Designing a minibinder against a Poribacteria anti-sigma factor antagonist

How does a protein grip a surface made mostly of charged and polar side chains? Water already serves such groups well, so a binder has to replace the hydrogen bonds it displaces while making use of whatever nonpolar surface is available. This is the problem posed by a site on an anti-sigma factor antagonist from Poribacteria bacterium, where a phenylalanine and a cysteine lie along a helical stretch among acidic, basic and amide side chains.

The target sequence, possibly one domain of the protein: MLMDDLVINERRIDGITVVELEGDLDAFTVQEVRCRLNEMIEEGINRIVLNFSKLRYINSTSIGVLVGRLRRIRERGGDMVLAELNPRVNRIITLVGGRRLFRIFDTERRAIEELSNLTGKGEMSGKTEDD

The starting binder, a helical design of 75 residues: SEELKREIKRLFRELVAAKIEFAATGGGDTREVLEALVEAVVEAKRRGDLRELVEVLRRAIKALRRLIERRRRRQ

Modelled complex:
Amino acid sequence: MLMDDLVINERRIDGITVVELEGDLDAFTVQEVRCRLNEMIEEGINRIVLNFSKLRYINSTSIGVLVGRLRRIRERGGDMVLAELNPRVNRIITLVGGRRLFRIFDTERRAIEELSNLTGKGEMSGKTEDD
Amino acid sequence: SEELKREIKRLFRELVAAKIEFAATGGGDTREVLEALVEAVVEAKRRGDLRELVEVLRRAIKALRRLIERRRRRQ
Repeated sequence: MLMDDLVINERRIDGITVVELEGDLDAFTVQEVRCRLNEMIEEGINRIVLNFSKLRYINSTSIGVLVGRLRRIRERGGDMVLAELNPRVNRIITLVGGRRLFRIFDTERRAIEELSNLTGKGEMSGKTEDD
Repeated sequence: SEELKREIKRLFRELVAAKIEFAATGGGDTREVLEALVEAVVEAKRRGDLRELVEVLRRAIKALRRLIERRRRRQ
């Protein structure tokens, strides 16, 4: 187990940003993810796939941080979705009610397809409110 | 034990230095990050397990240093 290392890999595919997380997400490691997602939101990126294929563990504190980013993204007309959860991570997300909050897909490809179908667009910084 | 207490004092000094350095990087989410990491430290201190407090301090410091490094790479 990589106790305190998290690797963040980013890709862009057809206007969709894919953020792949490798390792464990907890109160310490999630702070890098918070900061990077906030930067993406400020840059106007509002269609994000979090690829969990290499994520071994997540706790409730980390889920709360991700929910905060989800809320900000949705306020701007976008969505942040989860993909490729292993059974352990899936059970934890389900237990804390995360399936009511996040759209979750079996594969990154399906997640990208669903986000590509969104007709809303990201809010440019500070100009137009999105309900 | 005295060894753990000396290490804790050293780690608190290191944490203060890391917090100051992180704040100097100027990110808009600085307060949220610092509040979250401080809360983890405060909770560990409240529980009174000195070994746990050492571990939590080390992890908080590492998290801050990785964030400082990431921000500096972006200039």

The binder meets the target with its second and third helices and the loop leading into the second. Each trial changes the parent, meaning the best design so far, and is compared with it. All structures and outcomes here are computed predictions, untested by experiment.

Trial 1 makes G28S and D29S in the loop and R70W in the third helix. Gly28 has no steady contact, Asp29 rests on target Cys35 and hydrogen bonds to target Asn38, and Arg70 only grazes target Glu32. Predicted binding is improved, and all three changes carry forward. Ser28 adds a hydrogen bond to target Glu42, Ser29 keeps the aspartate's contacts, and Trp70 lies across target Cys35, Arg36 and Glu39. The broad indole ring plausibly covers the carbon-rich parts of these side chains, though the serines may share the credit.

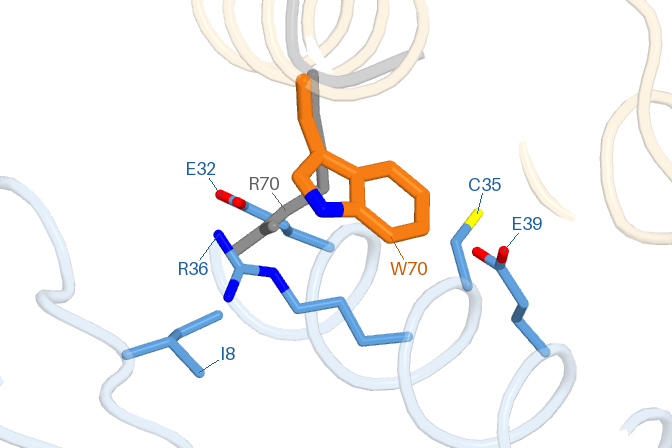
R70W with target Ile8, Glu32, Cys35, Arg36 and Glu39, showing the old side chain in gray, the new one in orange and the target's residues in blue. Only one of the repeated predictions is pictured each time, with dashes for its possible hydrogen bonds; a bond that most other predictions lack is treated as absent in the text.

Trial 2 combines S28Y, L37D and V56I. Ser28 bonds to target Glu42, while Leu37 in the second helix and Val56 in the third flank target Phe28, the leucine also touching target Gln31. The variant scores far below the parent, and no reliable binding arrangement emerges. Asp37 is a natural suspect, since it would put a charge against an aromatic ring and shield it from water.

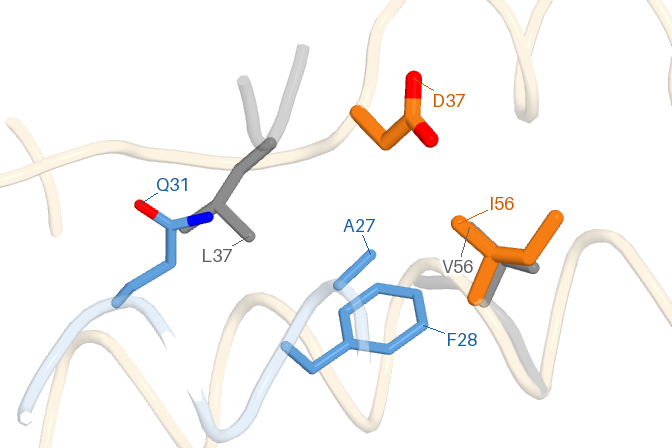
L37D and V56I overlaid on the parent's pose, with target Ala27, Phe28 and Gln31.

In trial 3 the changes are E32D, A36T, A63M and W70Q. Binder Glu32 leans on target Arg34, Ala36 brushes target Gln31 and Arg34, Ala63 lightly meets target Phe28, and Trp70 covers target Cys35, Arg36 and Glu39. Predicted binding is sharply reduced. Thr36 and Met63 gain packing, but the shorter Asp32 hardly reaches target Arg34, and Gln70 trades the tryptophan's patch for target Glu32. Binder Lys62 and Arg66 also lose polar links, so the added bulk may be displacing the third helix.

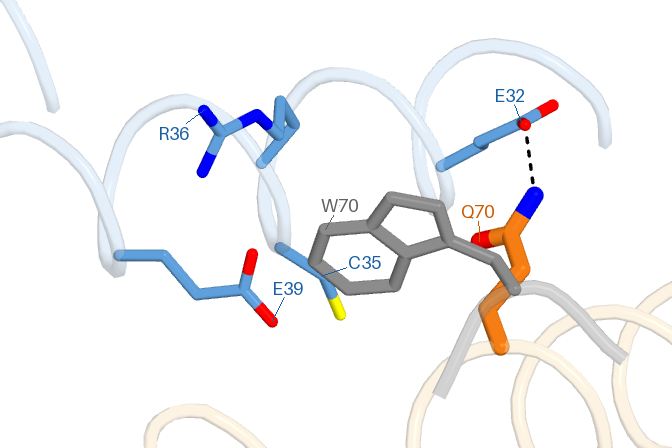
W70Q with target Glu32, Cys35, Arg36 and Glu39.

Trial 4 is the single change L67Q, where a third-helix leucine sits against target Gln31, Glu32 and Cys35. It scores far below the parent. Gln67 retains only the cysteine contact. Although its neighbors are largely polar, this position seems to need a hydrocarbon, probably because an amide gives up water here without finding a hydrogen bond in return.

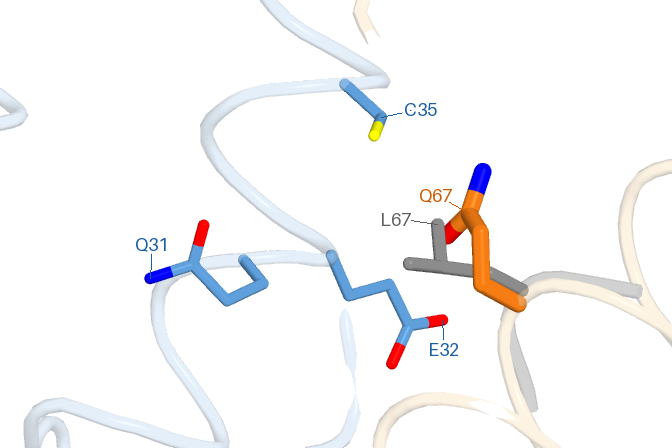
L67Q with target Gln31, Glu32 and Cys35.

Trial 5 tries A36P, K62L and L67F. Ala36 skims target Gln31 and Arg34, Lys62 forms salt bridges with target Asp4 and Asp5, and Leu67 occupies the spot just described. Predicted binding is greatly reduced, with no dependable placement of the binder. Proline could distort the second helix, leucine cannot pair with an aspartate, and phenylalanine may be too large at 67.

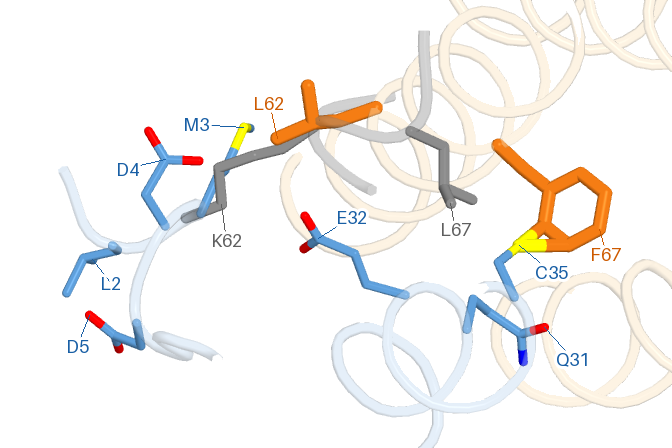
L67F and K62L with target Leu2, Met3, Asp4, Asp5, Gln31, Glu32 and Cys35.

Trial 6 makes A36S alone, at the alanine just within reach of target Gln31 and Arg34. Predicted binding is essentially unchanged, so the parent stays. Ser36 hydrogen bonds to target Gln31, while binder Lys62 loses its salt bridge to target Asp4. The two may offset each other, or the new bond may be worth little more than one to water.

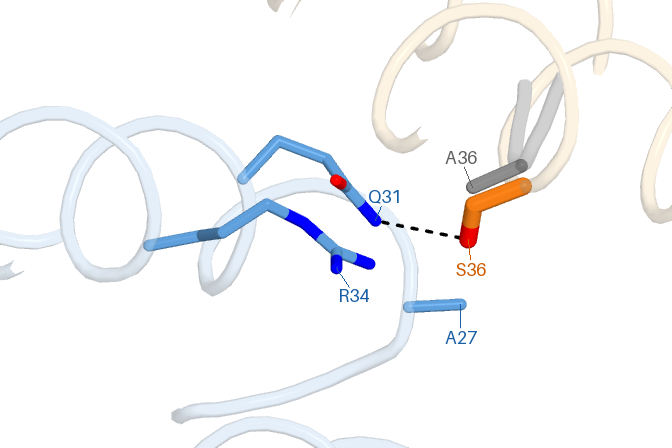
A36S with target Ala27, Gln31 and Arg34.

With L67V, trial 7 returns to the leucine that contacts target Gln31, Glu32 and Cys35. The variant scores above the parent and replaces it. Val67 touches target Glu32 and Cys35, and binder Arg71 gains a salt bridge to target Glu39. A shorter side chain that remains nonpolar may let the helix settle more comfortably, without the penalty suggested for glutamine.

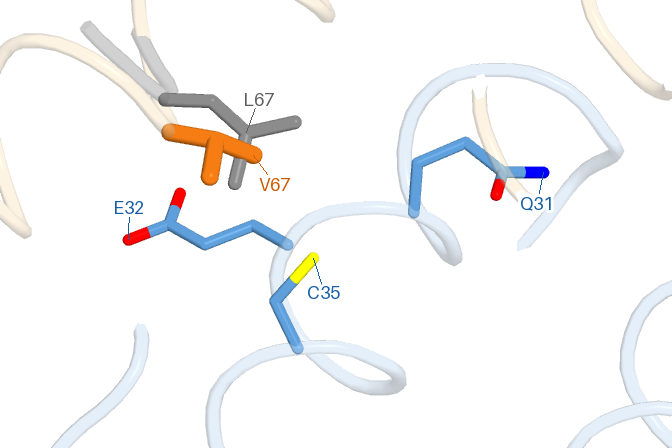
L67V with target Gln31, Glu32 and Cys35.

Trial 8 brings together I20R, A36S, A40L and R71L. Ile20 in the first helix has no steady contact, Ala36 borders target Gln31 and Arg34, Ala40 touches target Phe28, and Arg71 pairs with target Glu39. Predicted binding is improved, and all four changes enter the parent. Leu40 spans target Ala27 and Phe28, Ser36 bonds to target Gln31, and binder Glu32 gains a salt bridge to target Arg69. Arg20 makes no lasting contact, Leu71 gives up the salt bridge, and binder Ser28 and Arg59 let go of target Glu42 and Asp4, respectively. Since A36S alone was neutral, fuller packing by Leu40 is an appealing explanation, but it is not isolated.

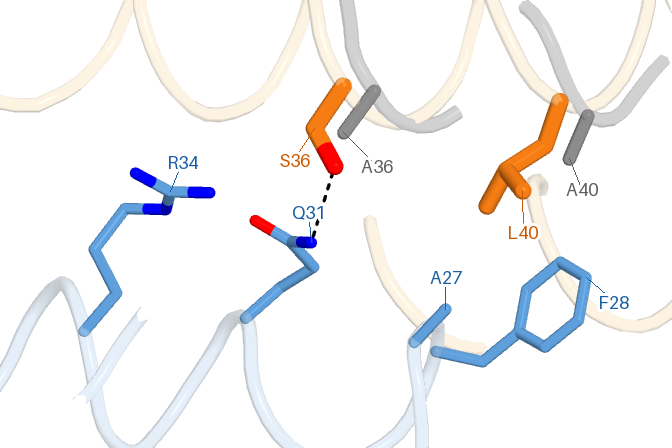
A40L and A36S with target Ala27, Phe28, Gln31 and Arg34.

Trial 9 changes a residue in each helix with F12L, V42S and R58E, none of them in steady contact with the target. The design scores about level with the parent and is not kept. The replacements make no contact either, which probably explains why even a charge reversal passes unnoticed.

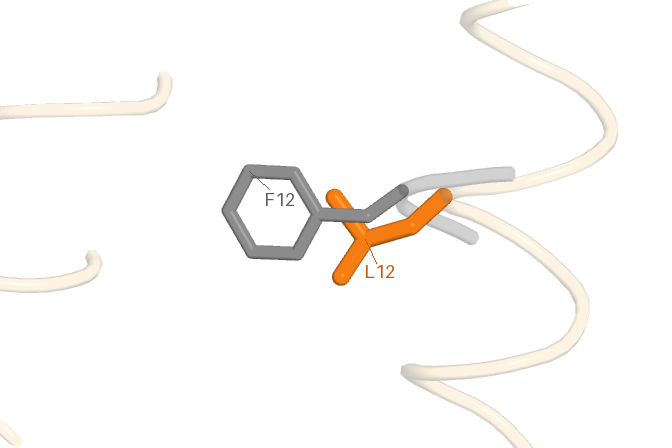
F12L, with no target residue near enough to draw.

Trial 10 introduces L37T, L40Q, R66L and R73I. Both leucines rest on target Phe28. Arg66 hydrogen bonds to the backbone of target Leu6 and pairs with target Glu32, while Arg73 sits near the like-charged target Arg36. The result scores far below the parent, and its binding mode is unresolved. Any relief from repulsion at 73 is presumably outweighed by making the phenylalanine's surroundings polar and removing the links from Arg66.

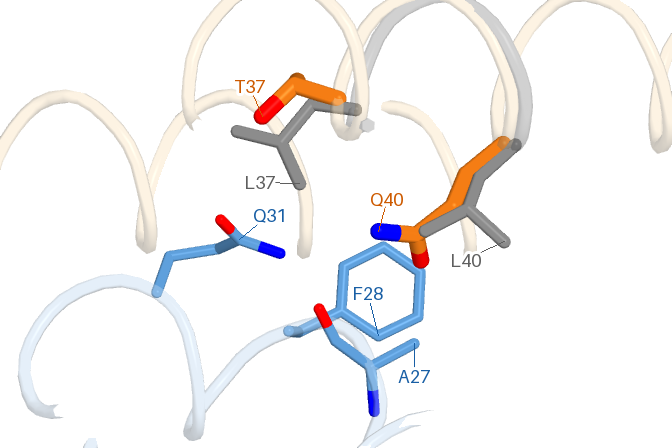
L40Q and L37T overlaid on the parent's pose, with target Ala27, Phe28 and Gln31.

Trial 11 consists of K45I, V67L, E69A and W70Y. Lys45 and Glu69 lack steady contacts, Val67 in this parent touches target Gln31, Glu32 and Cys35, and Trp70 lies on target Cys35, Arg36 and Glu39. Predicted binding is reduced. Leu67 meets the same residues as valine, while Tyr70 hydrogen bonds to target Glu39 but no longer covers the cysteine. The decline fits the earlier preference for valine, and the smaller ring may add to it.

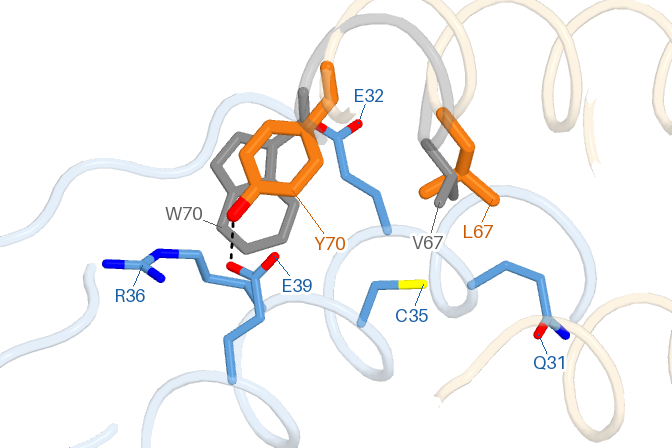
W70Y and V67L with target Gln31, Glu32, Cys35, Arg36 and Glu39.

In trial 12 the only change is V33R, at a second-helix valine tucked against target Gln31. Predicted binding is severely reduced, and the model cannot place the binder with confidence. This substitution suffices by itself, probably because a long, charged side chain cannot fit where the helices meet closely. Repulsion from target Arg34 could contribute.

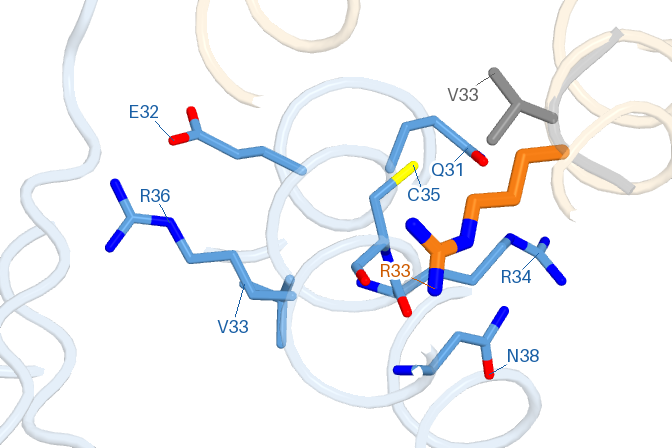
V33R overlaid on the parent's pose, with target Gln31 through Arg36 and Asn38.

Trial 13 applies L40M, V56L and A63Q to residues that all contact target Phe28. The variant falls far below the parent in score and has no trustworthy bound structure. Two swaps are chemically mild, but together with a larger, polar residue at 63 they may crowd the space around the ring.

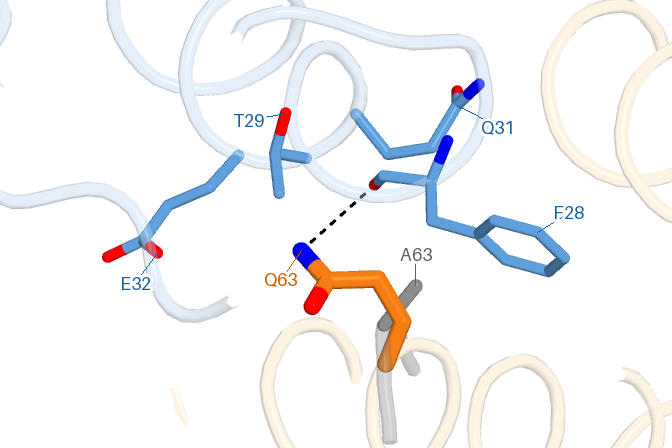
A63Q with target Phe28, Thr29, Gln31 and Glu32.

Trial 14 makes S28G, S29D, L40R and V67L. Ser28 now bonds to target Glu39, Ser29 meets target Cys35 and Asn38, Leu40 covers target Ala27 and Phe28, and Val67 sits by target Gln31, Glu32 and Cys35. Predicted binding is heavily reduced, with no clear docking position. Three changes restore starting residues, undoing parts of earlier gains, while Arg40 would bring a charge into the nonpolar cluster. Both effects could matter.

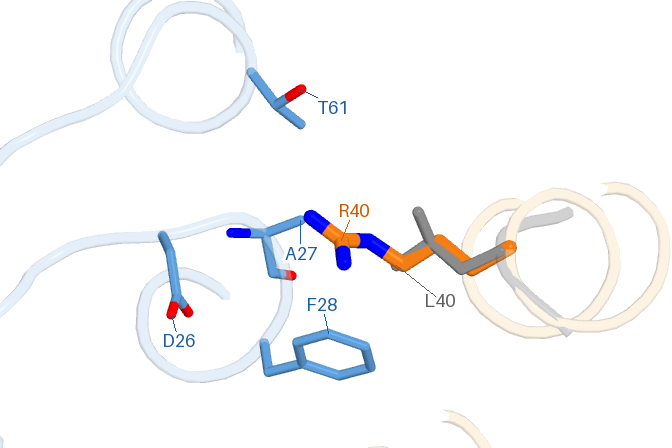
L40R overlaid on the parent's pose, with target Asp26, Ala27, Phe28 and Thr61.

Trial 15 alters binder charges through E35S, E39R and R51E, at positions with no steady target contact. Predicted binding is about unchanged, and the parent is retained. The new residues also stay clear of the target, and the loss of packing between binder Lys62 and target Asp4 seems to cost little.

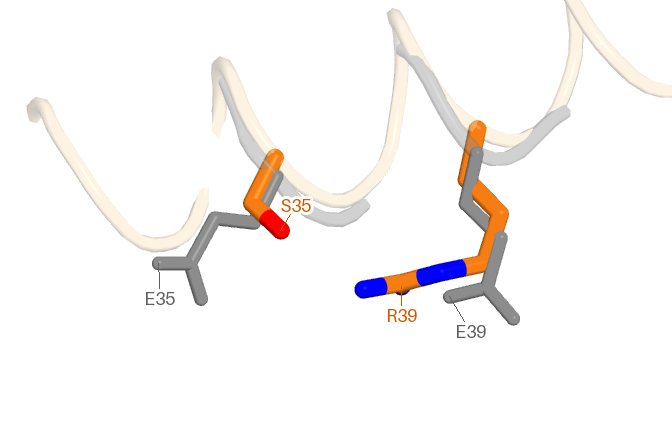
E35S and E39R, with no target residue close enough to show.

Trial 16 groups S36I, R59L, R66G and W70Y. Ser36 bonds to target Gln31, Arg59 pairs with target Asp26 and lies on target Phe28, Arg66 holds target Leu6 and Glu32, and Trp70 covers target Cys35, Arg36 and Glu39. This design scores far below the parent, leaving its pose uncertain. Several polar links are removed at once, and glycine may loosen the third helix, so no single cause stands out.

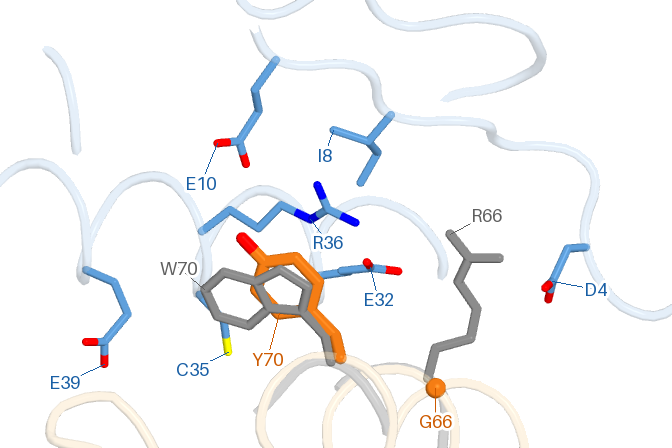
W70Y and R66G overlaid on the parent's pose, with target Asp4, Ile8, Glu10, Glu32, Cys35, Arg36 and Glu39.

Trial 17 tests S29Y, R59F and K62I. Ser29 contacts target Cys35 and Asn38, Arg59 meets target Asp26 and Phe28, and Lys62 lies along target Met3 and Asp4, forming a salt bridge with the latter. Predicted binding is much reduced, and no convincing complex forms. The target's aspartates would lose their positive partners, and tyrosine may be too bulky for the loop.

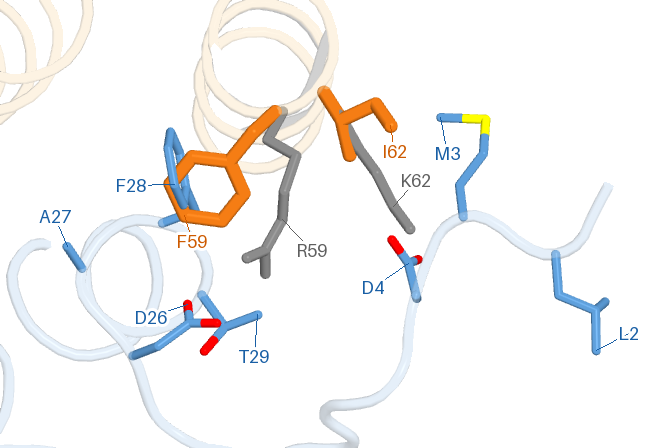
R59F and K62I overlaid on the parent's pose, with target Leu2, Met3, Asp4, Asp26, Ala27, Phe28 and Thr29.

The best design overall comes from trial 8 and carries I20R, G28S, D29S, A36S, A40L, L67V, R70W and R71L. It scores far above the starting binder, and its interface is predicted with confidence.

Its sequence: SEELKREIKRLFRELVAAKREFAATGGSSTREVLESLVELVVEAKRRGDLRELVEVLRRAIKALRRVIEWLRRRQ

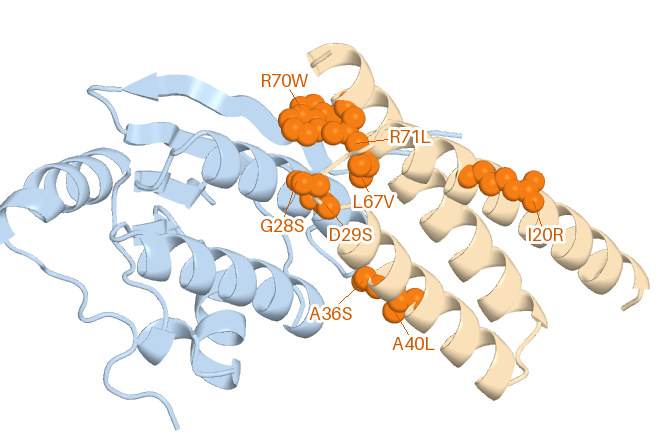
The whole final complex, with the target in pale blue, the binder in pale orange and side chains that differ from the start as orange spheres.

For this target, the predictions favor a fitted nonpolar core. Binder Leu37, Leu40, Val56 and Ala63 surround target Phe28, Val33 meets target Gln31, and Val67 and Trp70 cover the region around target Cys35. The most direct evidence concerns position 67, where valine does better than leucine and glutamine much worse, and position 33, where arginine is very costly. The cases for leucine at 40 and tryptophan at 70 rest on grouped changes.

Around that core, the favored design matches the target's polar groups. Binder Arg59, Lys62, Arg66 and Arg74 pair with target Asp26, Asp4, Glu32 and Glu43, respectively, and binder Glu32 answers target Arg34 and Arg69. Serines at 28, 29 and 36 supply hydrogen bonds, although the one at 36 brings no predicted gain alone. The predictions argue against putting charge or polarity into the core, crowding it, or stripping the basic residues from its rim, while the changes made only at noncontacting positions leave predicted binding about where it was.